Engineer: What surface does this minibinder cover on its target, the macroglobulin domain-containing protein from Dethiobacter alkaliphilus?

The target sequence is MQQPIKLSANTNQSSYAAMEAVTVTIYARRNGDPAPSEQISLAVFRPTGTRTYRTKVHTDKNGICHTVFHLDARDITGSYSVEARASDGSLALTSFLVI

The starting binder is MLDEIVENLLLYIAYRYIGISDKESEKFYEIVKTDPEAKKEFEKVKKEFKKILLKLGFKGGHSFNFKDIDPKEFEKIKRKLKKIIKKFLFN

The two are predicted to dock like this:
Amino acid sequence: MQQPIKLSANTNQSSYAAMEAVTVTIYARRNGDPAPSEQISLAVFRPTGTRTYRTKVHTDKNGICHTVFHLDARDITGSYSVEARASDGSLALTSFLVI
Amino acid sequence: MLDEIVENLLLYIAYRYIGISDKESEKFYEIVKTDPEAKKEFEKVKKEFKKILLKLGFKGGHSFNFKDIDPKEFEKIKRKLKKIIKKFLFN
Repeated sequence: MQQPIKLSANTNQSSYAAMEAVTVTIYARRNGDPAPSEQISLAVFRPTGTRTYRTKVHTDKNGICHTVFHLDARDITGSYSVEARASDGSLALTSFLVI
Repeated sequence: MLDEIVENLLLYIAYRYIGISDKESEKFYEIVKTDPEAKKEFEKVKKEFKKILLKLGFKGGHSFNFKDIDPKEFEKIKRKLKKIIKKFLFN
């Protein structure tokens, strides 16, 4: 019986200007060890709560995956949420600001 | 700031967990920012949710898991948020 996946997520900066690229890094571990080859569903939500970005990525041999998305002119200022979800339903949320 | 993060998390809950549409979410965001009565009621839920998150050690800038929130407290927040949505968005 597999242990649950433990996720964490961060962005490369805590705040961004309009039109900037946001790099998201996701770490997946199982019972303290890297969880390689895990499919991670990533979504980013605007201050309104609506989704601005969605992708699927896979963790590498170290249990890490990266993705880059670009803010555009439609993305308002305020706090955004990053949702990372593993195949077993495990979830992590983190935030960044757009100024 | 933490308050802005908590606000966004509540709007995320409205969209993701309560399930209002994209257009409803945009309208709700505008309502809680511009209608004094709606703003006042939403601020009460923000303060309550902020206390819950602080008890879990959430200070902003770090990732966390919504599953760490006591399900009874999370349902209470959802119920209060649903009431605000019903009162101000759907009427």

Analyst: It covers a face of beta strands and the neighboring loop from R46 to R51, using its first two helices and a loop of its own. Every structure and outcome here is computed, with no assay behind it. Each step makes substitutions in the parent, the best design so far.

Engineer: Binder L11, in the first helix, rests against target T48. If we make L11Q, do we lose affinity?

Analyst: Yes, predicted affinity falls. Q11 still reaches T48, but a polar amide is probably a poorer partner than leucine for the threonine's methyl group.

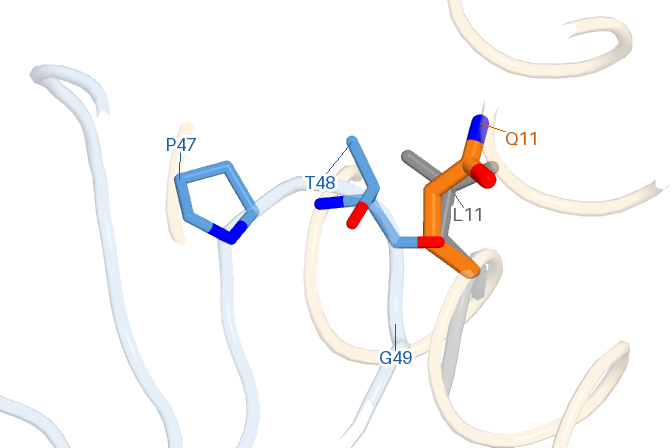
L11Q beside target P47, T48 and G49, with the old side chain gray, the new one orange and target residues blue. The close-ups each come from a single predicted structure, whose polar contacts are dashed; a bond that most other predictions lack is treated as absent in the text.

Engineer: Binder E26, in the second helix, lies against target T48 and hydrogen bonds to it and to T50. Would E26Y tighten or loosen the grip?

Analyst: Loosen it greatly, by prediction. Y26 still touches T48 and binder F66 gains contact with target L91, but the hydrogen bonds to the threonines disappear. A bulky ring seems a poor replacement for a carboxylate that can accept bonds from their hydroxyls.

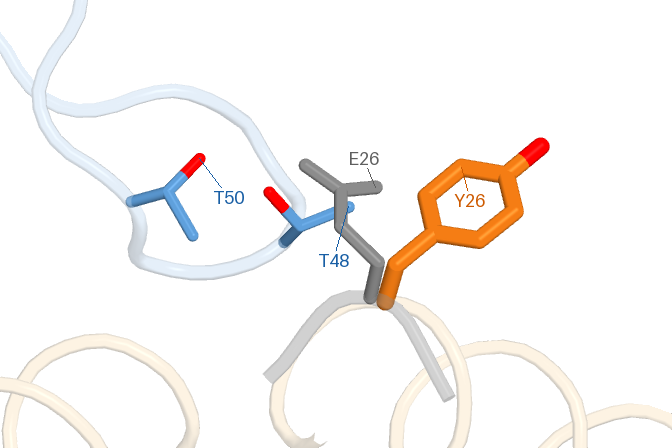
E26Y with target T48 and T50.

Engineer: G61, in the binder's loop, has no lasting contact with the target. Could G61F boost binding?

Analyst: Yes, it is predicted to. F61 settles against target S14, F96 and L97, with a backbone hydrogen bond to T94, and binder M1 now reaches L97 too. The ring probably buries greasy surface that glycine leaves uncovered. This variant becomes the parent.

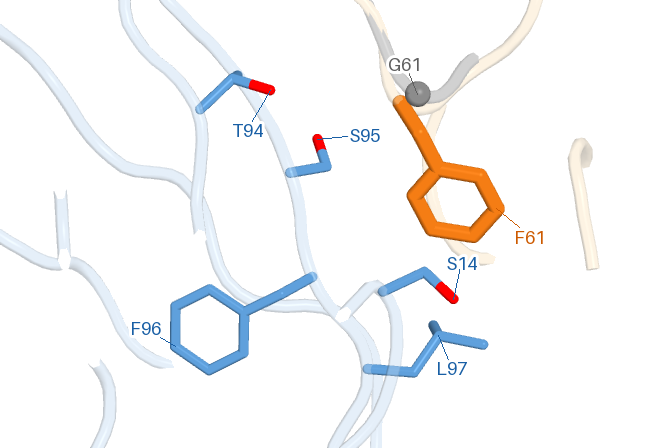
G61F with target S14 and T94 through L97.

Engineer: In the binder's first helix, I5 touches target S95, while R16 lies on F45 and forms a salt bridge with E83. Binder N8 hydrogen bonds to the target backbone at R46, S79 and S81, and to the S81 side chain. Do I5T, N8Y and R16W together improve complementarity?

Analyst: No, predicted binding is much worse, and the binder has no reliable placement. Disrupting the hydrogen bond network or removing the salt bridge could each be costly, but the substitutions can't be judged separately.

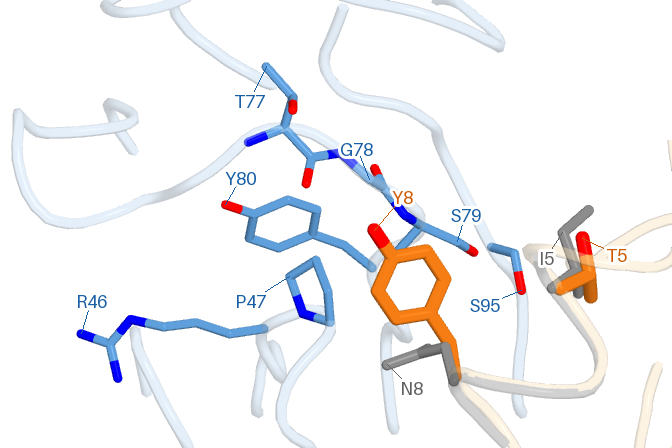
N8Y and I5T, overlaid on the parent's pose, near target R46, P47, S79, Y80 and S95.

Engineer: Binder I5, L11 and F61 touch target S95, T48 and the patch around F96, respectively. With I5H, L11I and F61L, would the complex be more or less stable?

Analyst: Far less stable in the model. H5 adds a hydrogen bond to target S79 and reaches F96 and L97, I11 stays on T48, and binder S25 bonds to the T48 backbone. However, L61 keeps only target S14, and binder M1 leaves L97. Losing the ring is a plausible cause, though it isn't isolated. New contacts alone evidently don't ensure a better prediction.

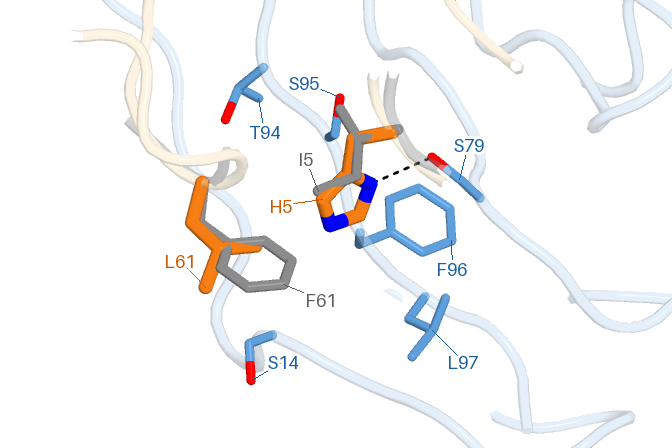
F61L and I5H with target S14, S79 and T94 through L97.

Engineer: Binder N8 bonds to the target backbone, F61 covers target F96 and L97, and H62 just grazes target L93 and T94. How does a variant with N8Y, F61V and H62Y stack up against the parent?

Analyst: Far behind on predicted binding, with no dependable pose. Tyrosine may be too large for the site at binder position 8, and valine too short at 61. Both variants carrying N8Y lose their pose, but each has other substitutions too.

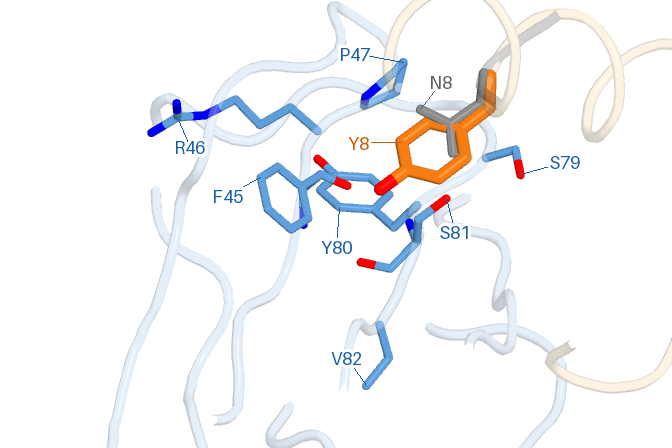
N8Y, overlaid on the parent's pose, with target F45 through P47 and S79 through V82.

Engineer: Binder E4, early in the first helix, only brushes target S79 and L97. Does E4Q cost affinity?

Analyst: No, predicted affinity is kept. Q4 skims the same residues and G78, so the charge probably matters little at this rim. The parent stays.

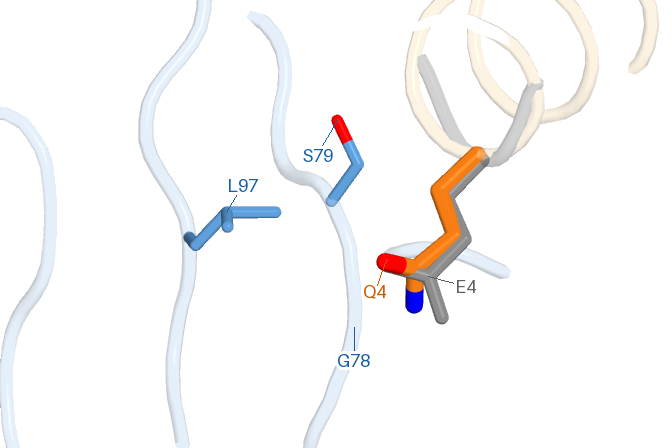
E4Q with target G78, S79 and L97.

Engineer: N65, in the binder's loop, leans on target L91 and hydrogen bonds to its backbone. Would N65D tighten or loosen the hold?

Analyst: Neither, according to the prediction. D65 stays against L91 without the hydrogen bond, and binder S63 loses some contact with target A9. That bond appears dispensable, but the substitution offers no gain and isn't adopted here.

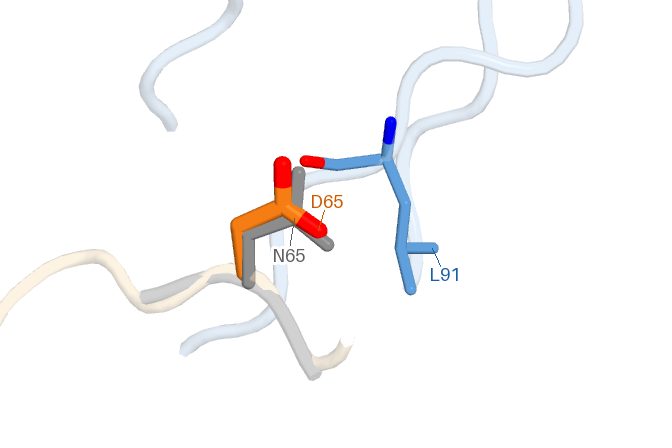
N65D with target L91.

Engineer: Binder E4 is at the rim and I5 is on target S95. Binder R16 meets target F45 and E83, close to the like charges of R51 and R85. Could E4K, I5Y and R16P strengthen binding?

Analyst: No, predicted binding drops sharply, and the model can't place the binder with confidence. Proline removes the salt bridge and tends to break helices, which makes it a suspect, though either other substitution may contribute.

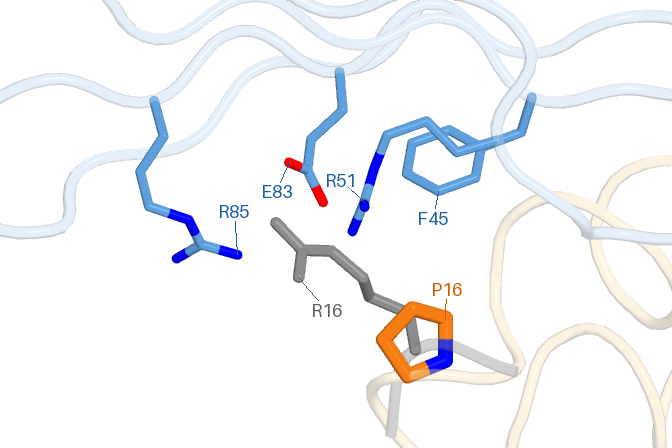
R16P, overlaid on the parent's pose, with target F45, R51, E83 and R85.

Engineer: H62, in the binder's loop, makes only glancing contact with target L93 and T94. Does H62N improve the fit?

Analyst: No, predicted binding is essentially unchanged, and the parent stays. N62 is just as loosely engaged, which suggests the imidazole adds little.

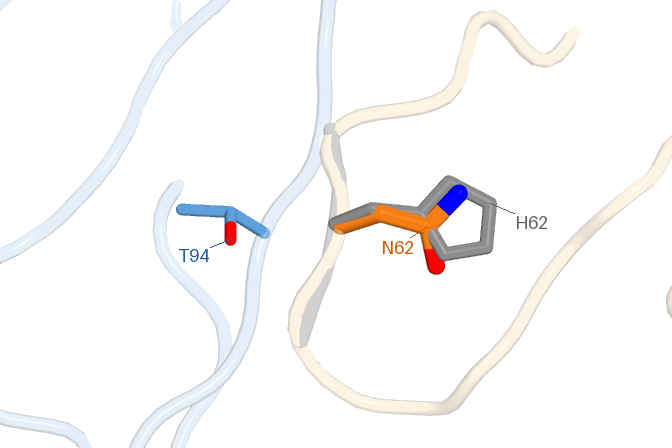
H62N with target T94.

Engineer: Binder S63, next along the loop, sits against target S8 and A9 and hydrogen bonds to the A9 backbone. Would S63Y make the complex more or less stable?

Analyst: Less stable, as modelled. Y63 bonds to the target's L7 backbone instead and touches L7, S8 and A92, while binder N65 loses its packing on target L91. The small serine probably lets the loop lie closer to the strands.

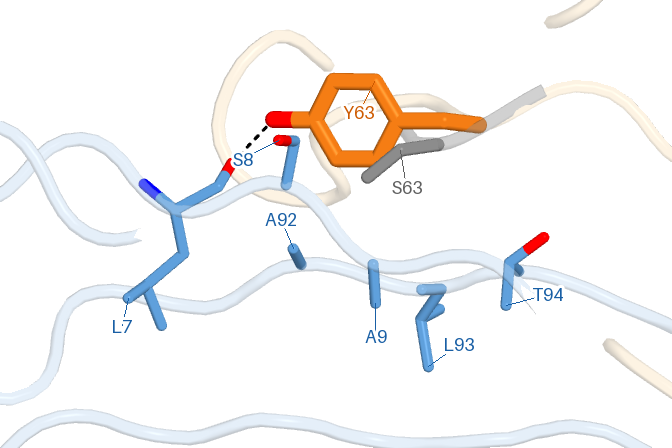
S63Y with target L7 through A9 and A92 through T94.

Engineer: Y29, in the binder's second helix, nestles against target P47, T48 and I76. How does Y29R compare with the parent?

Analyst: It is predicted to fall far behind, with no trustworthy pose. A flat ring suits proline and isoleucine, and a flexible, charged arginine probably can't reproduce that fit.

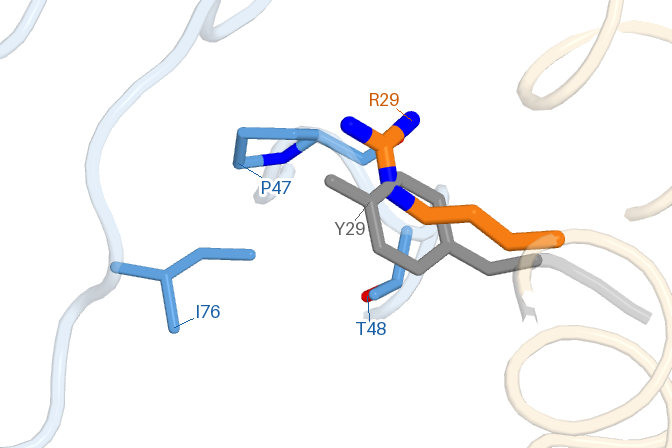
Y29R with target P47, T48 and I76.

Engineer: Back to binder L11, on target T48. Do we give up affinity with L11F?

Analyst: No, computed affinity holds about level. F11 keeps the T48 contact, and binder K67 gains a hydrogen bond to the target's G89 backbone. Taken with L11Q, this suggests that nonpolar character matters more here than exact shape. The parent keeps leucine.

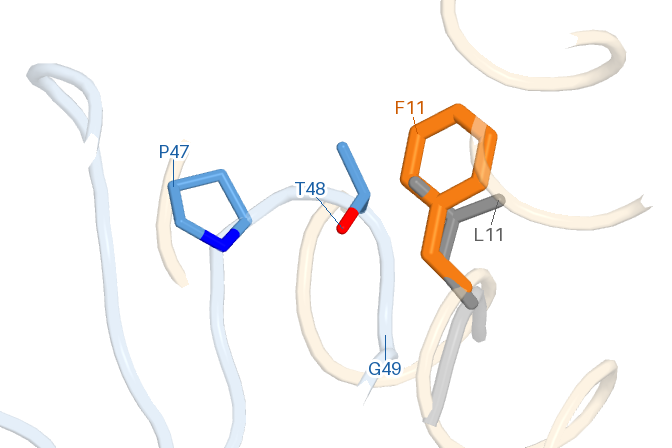
L11F with target P47, T48 and G49.

Engineer: Binder Y15, in the first helix, covers target F45, G49 and T50. Binder D22, in the second, touches target T50, and N65 bonds to target L91. What do Y15S, D22K and N65Q do to the grip?

Analyst: They are predicted to loosen it a great deal. S15 bonds to the target's G49 backbone but gives up F45 and T50. K22 stays on T50 while bringing positive charge near target R46. Q65 touches L91 without the hydrogen bond, and binder M1 leaves target L97. Lost aromatic packing and charge repulsion are both plausible causes, but neither is isolated.

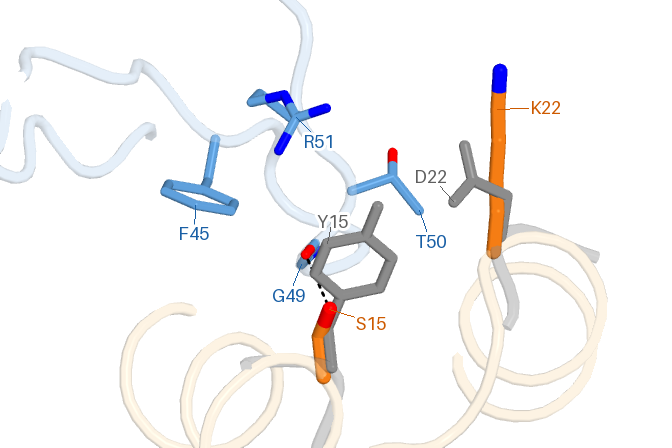
Y15S and D22K with target F45, G49, T50 and R51.

Engineer: In the current parent, binder E26 lies against target T48 without its earlier hydrogen bonds. Could E26L boost binding?

Analyst: No, it is predicted to weaken binding. L26 touches T48 too, so the contacts don't explain the loss. Since tyrosine also fares poorly, the threonine-bearing loop may prefer a carboxylate here.

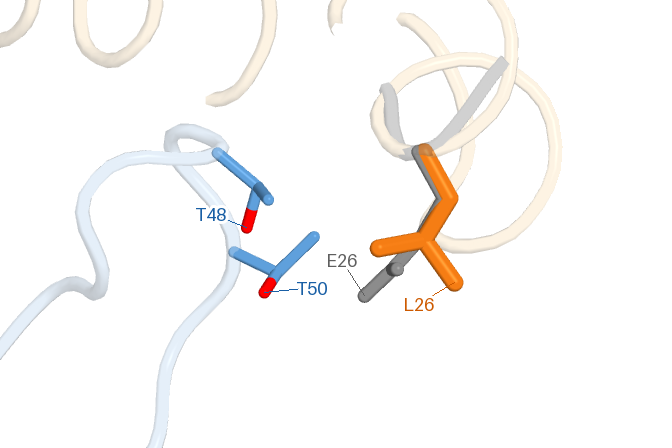
E26L with target T48 and T50.

Engineer: Binder Y29 again, against target P47, T48 and I76. Does Y29W improve complementarity?

Analyst: No, modelled binding worsens greatly. W29 hardly reaches T48 and loses P47 and I76. Being aromatic seems insufficient, as the larger indole apparently can't sit where tyrosine does.

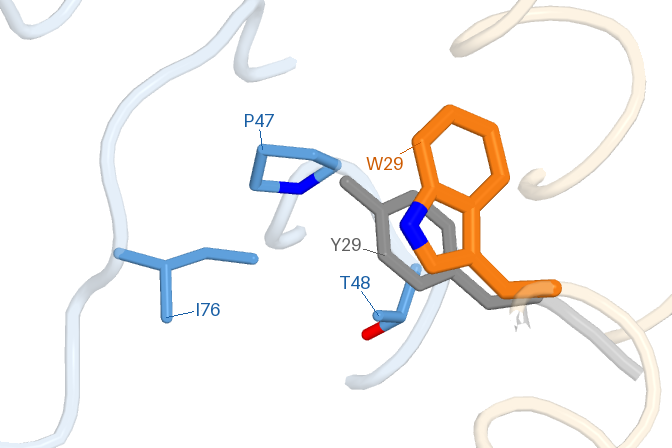
Y29W with target P47, T48 and I76.

Engineer: I84, in the binder's fourth helix, makes no consistent target contact. Would the complex be more or less stable with I84V?

Analyst: About equally stable, by prediction. V84 is also away from the interface, so trimming a methylene probably goes unnoticed by the target. The parent stays.

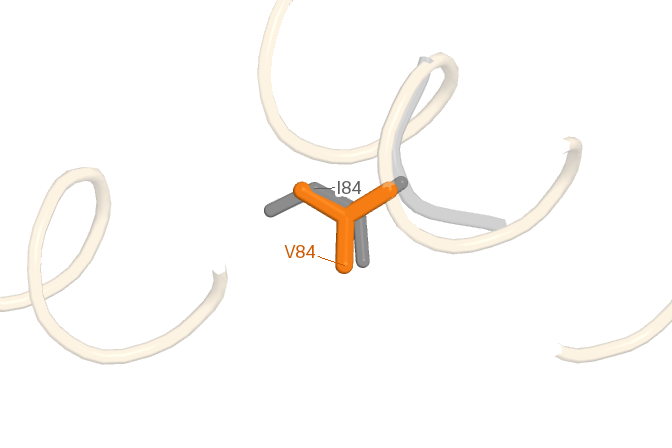
I84V, with no target residue near enough to be drawn.

Engineer: Binder N8 bonds to the target backbone at R46, S79 and S81, H62 grazes target L93 and T94, and N65 bonds to target L91. Where does a variant with N8Q, H62N and N65D stand against the parent?

Analyst: Ahead of it on predicted binding. Q8 bonds to the target backbone at F45 and R46, keeps the S81 side-chain bond, and packs against P47, S79, Y80 and S81. N62 and D65 scarcely touch the target. Binder L11 loses target T48, and binder Y12 stops packing on target E83 but keeps its hydrogen bond there.

H62N and N65D are each neutral alone, which points to glutamine's longer reach, although N8Q is never tried by itself. All three substitutions carry forward.

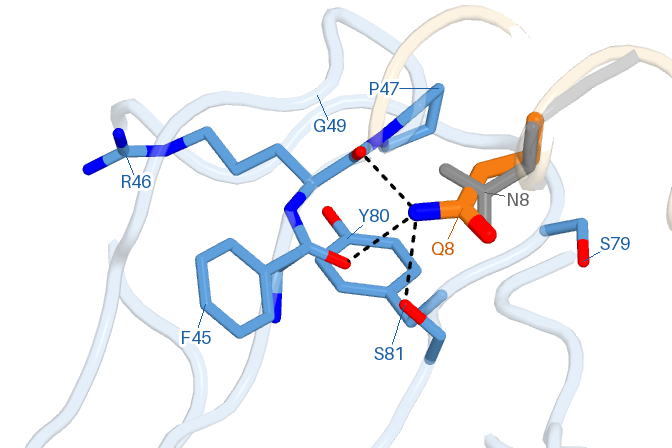
N8Q with target F45 through P47, G49 and S79 through S81.

Engineer: Which design is best overall?

Analyst: That last variant, which combines G61F with N8Q, H62N and N65D. It has a confidently modelled interface and is predicted to bind better than the starting binder.

Its sequence is MLDEIVEQLLLYIAYRYIGISDKESEKFYEIVKTDPEAKKEFEKVKKEFKKILLKLGFKGFNSFDFKDIDPKEFEKIKRKLKKIIKKFLFN

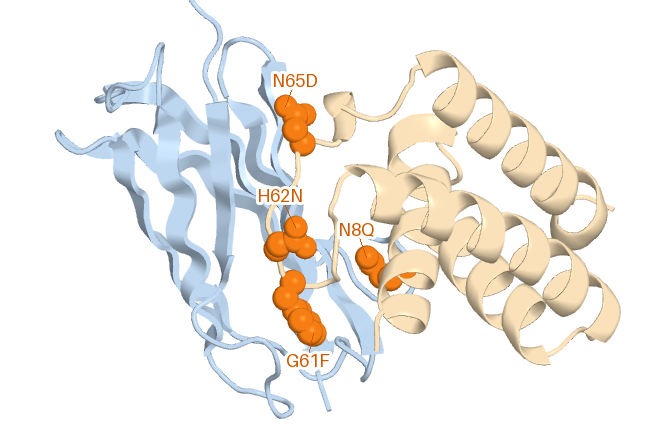
The final complex, with the target pale blue, the binder pale orange and side chains that differ from the start as orange spheres.

Engineer: What does this target want from a binder?

Analyst: The predictions favor phenylalanine at binder position 61, over target F96 and L97, and tyrosine at 29, against target P47, T48 and I76. At binder position 8 they favor an amide that can bond to the target backbone, with glutamine in the best design. Elsewhere on the binder, they prefer glutamate at 26, a small serine at 63 and a nonpolar residue at 11.

The best model also retains binder Y12, Y15 and R16 around target F45, with Y12 and R16 engaging E83, and binder F64 and F66 on target L93. None of these is tested singly. Binder positions 4, 62, 65 and 84 tolerate the conservative substitutions tried alone.

The predictions disfavor arginine or tryptophan at binder position 29, tyrosine or leucine at 26, tyrosine at 63 and glutamine at 11. Less certainly, because the evidence comes from combined substitutions, they argue against tyrosine at 8, shrinking 15 or 61, positive charge at 22, and tryptophan or proline at 16.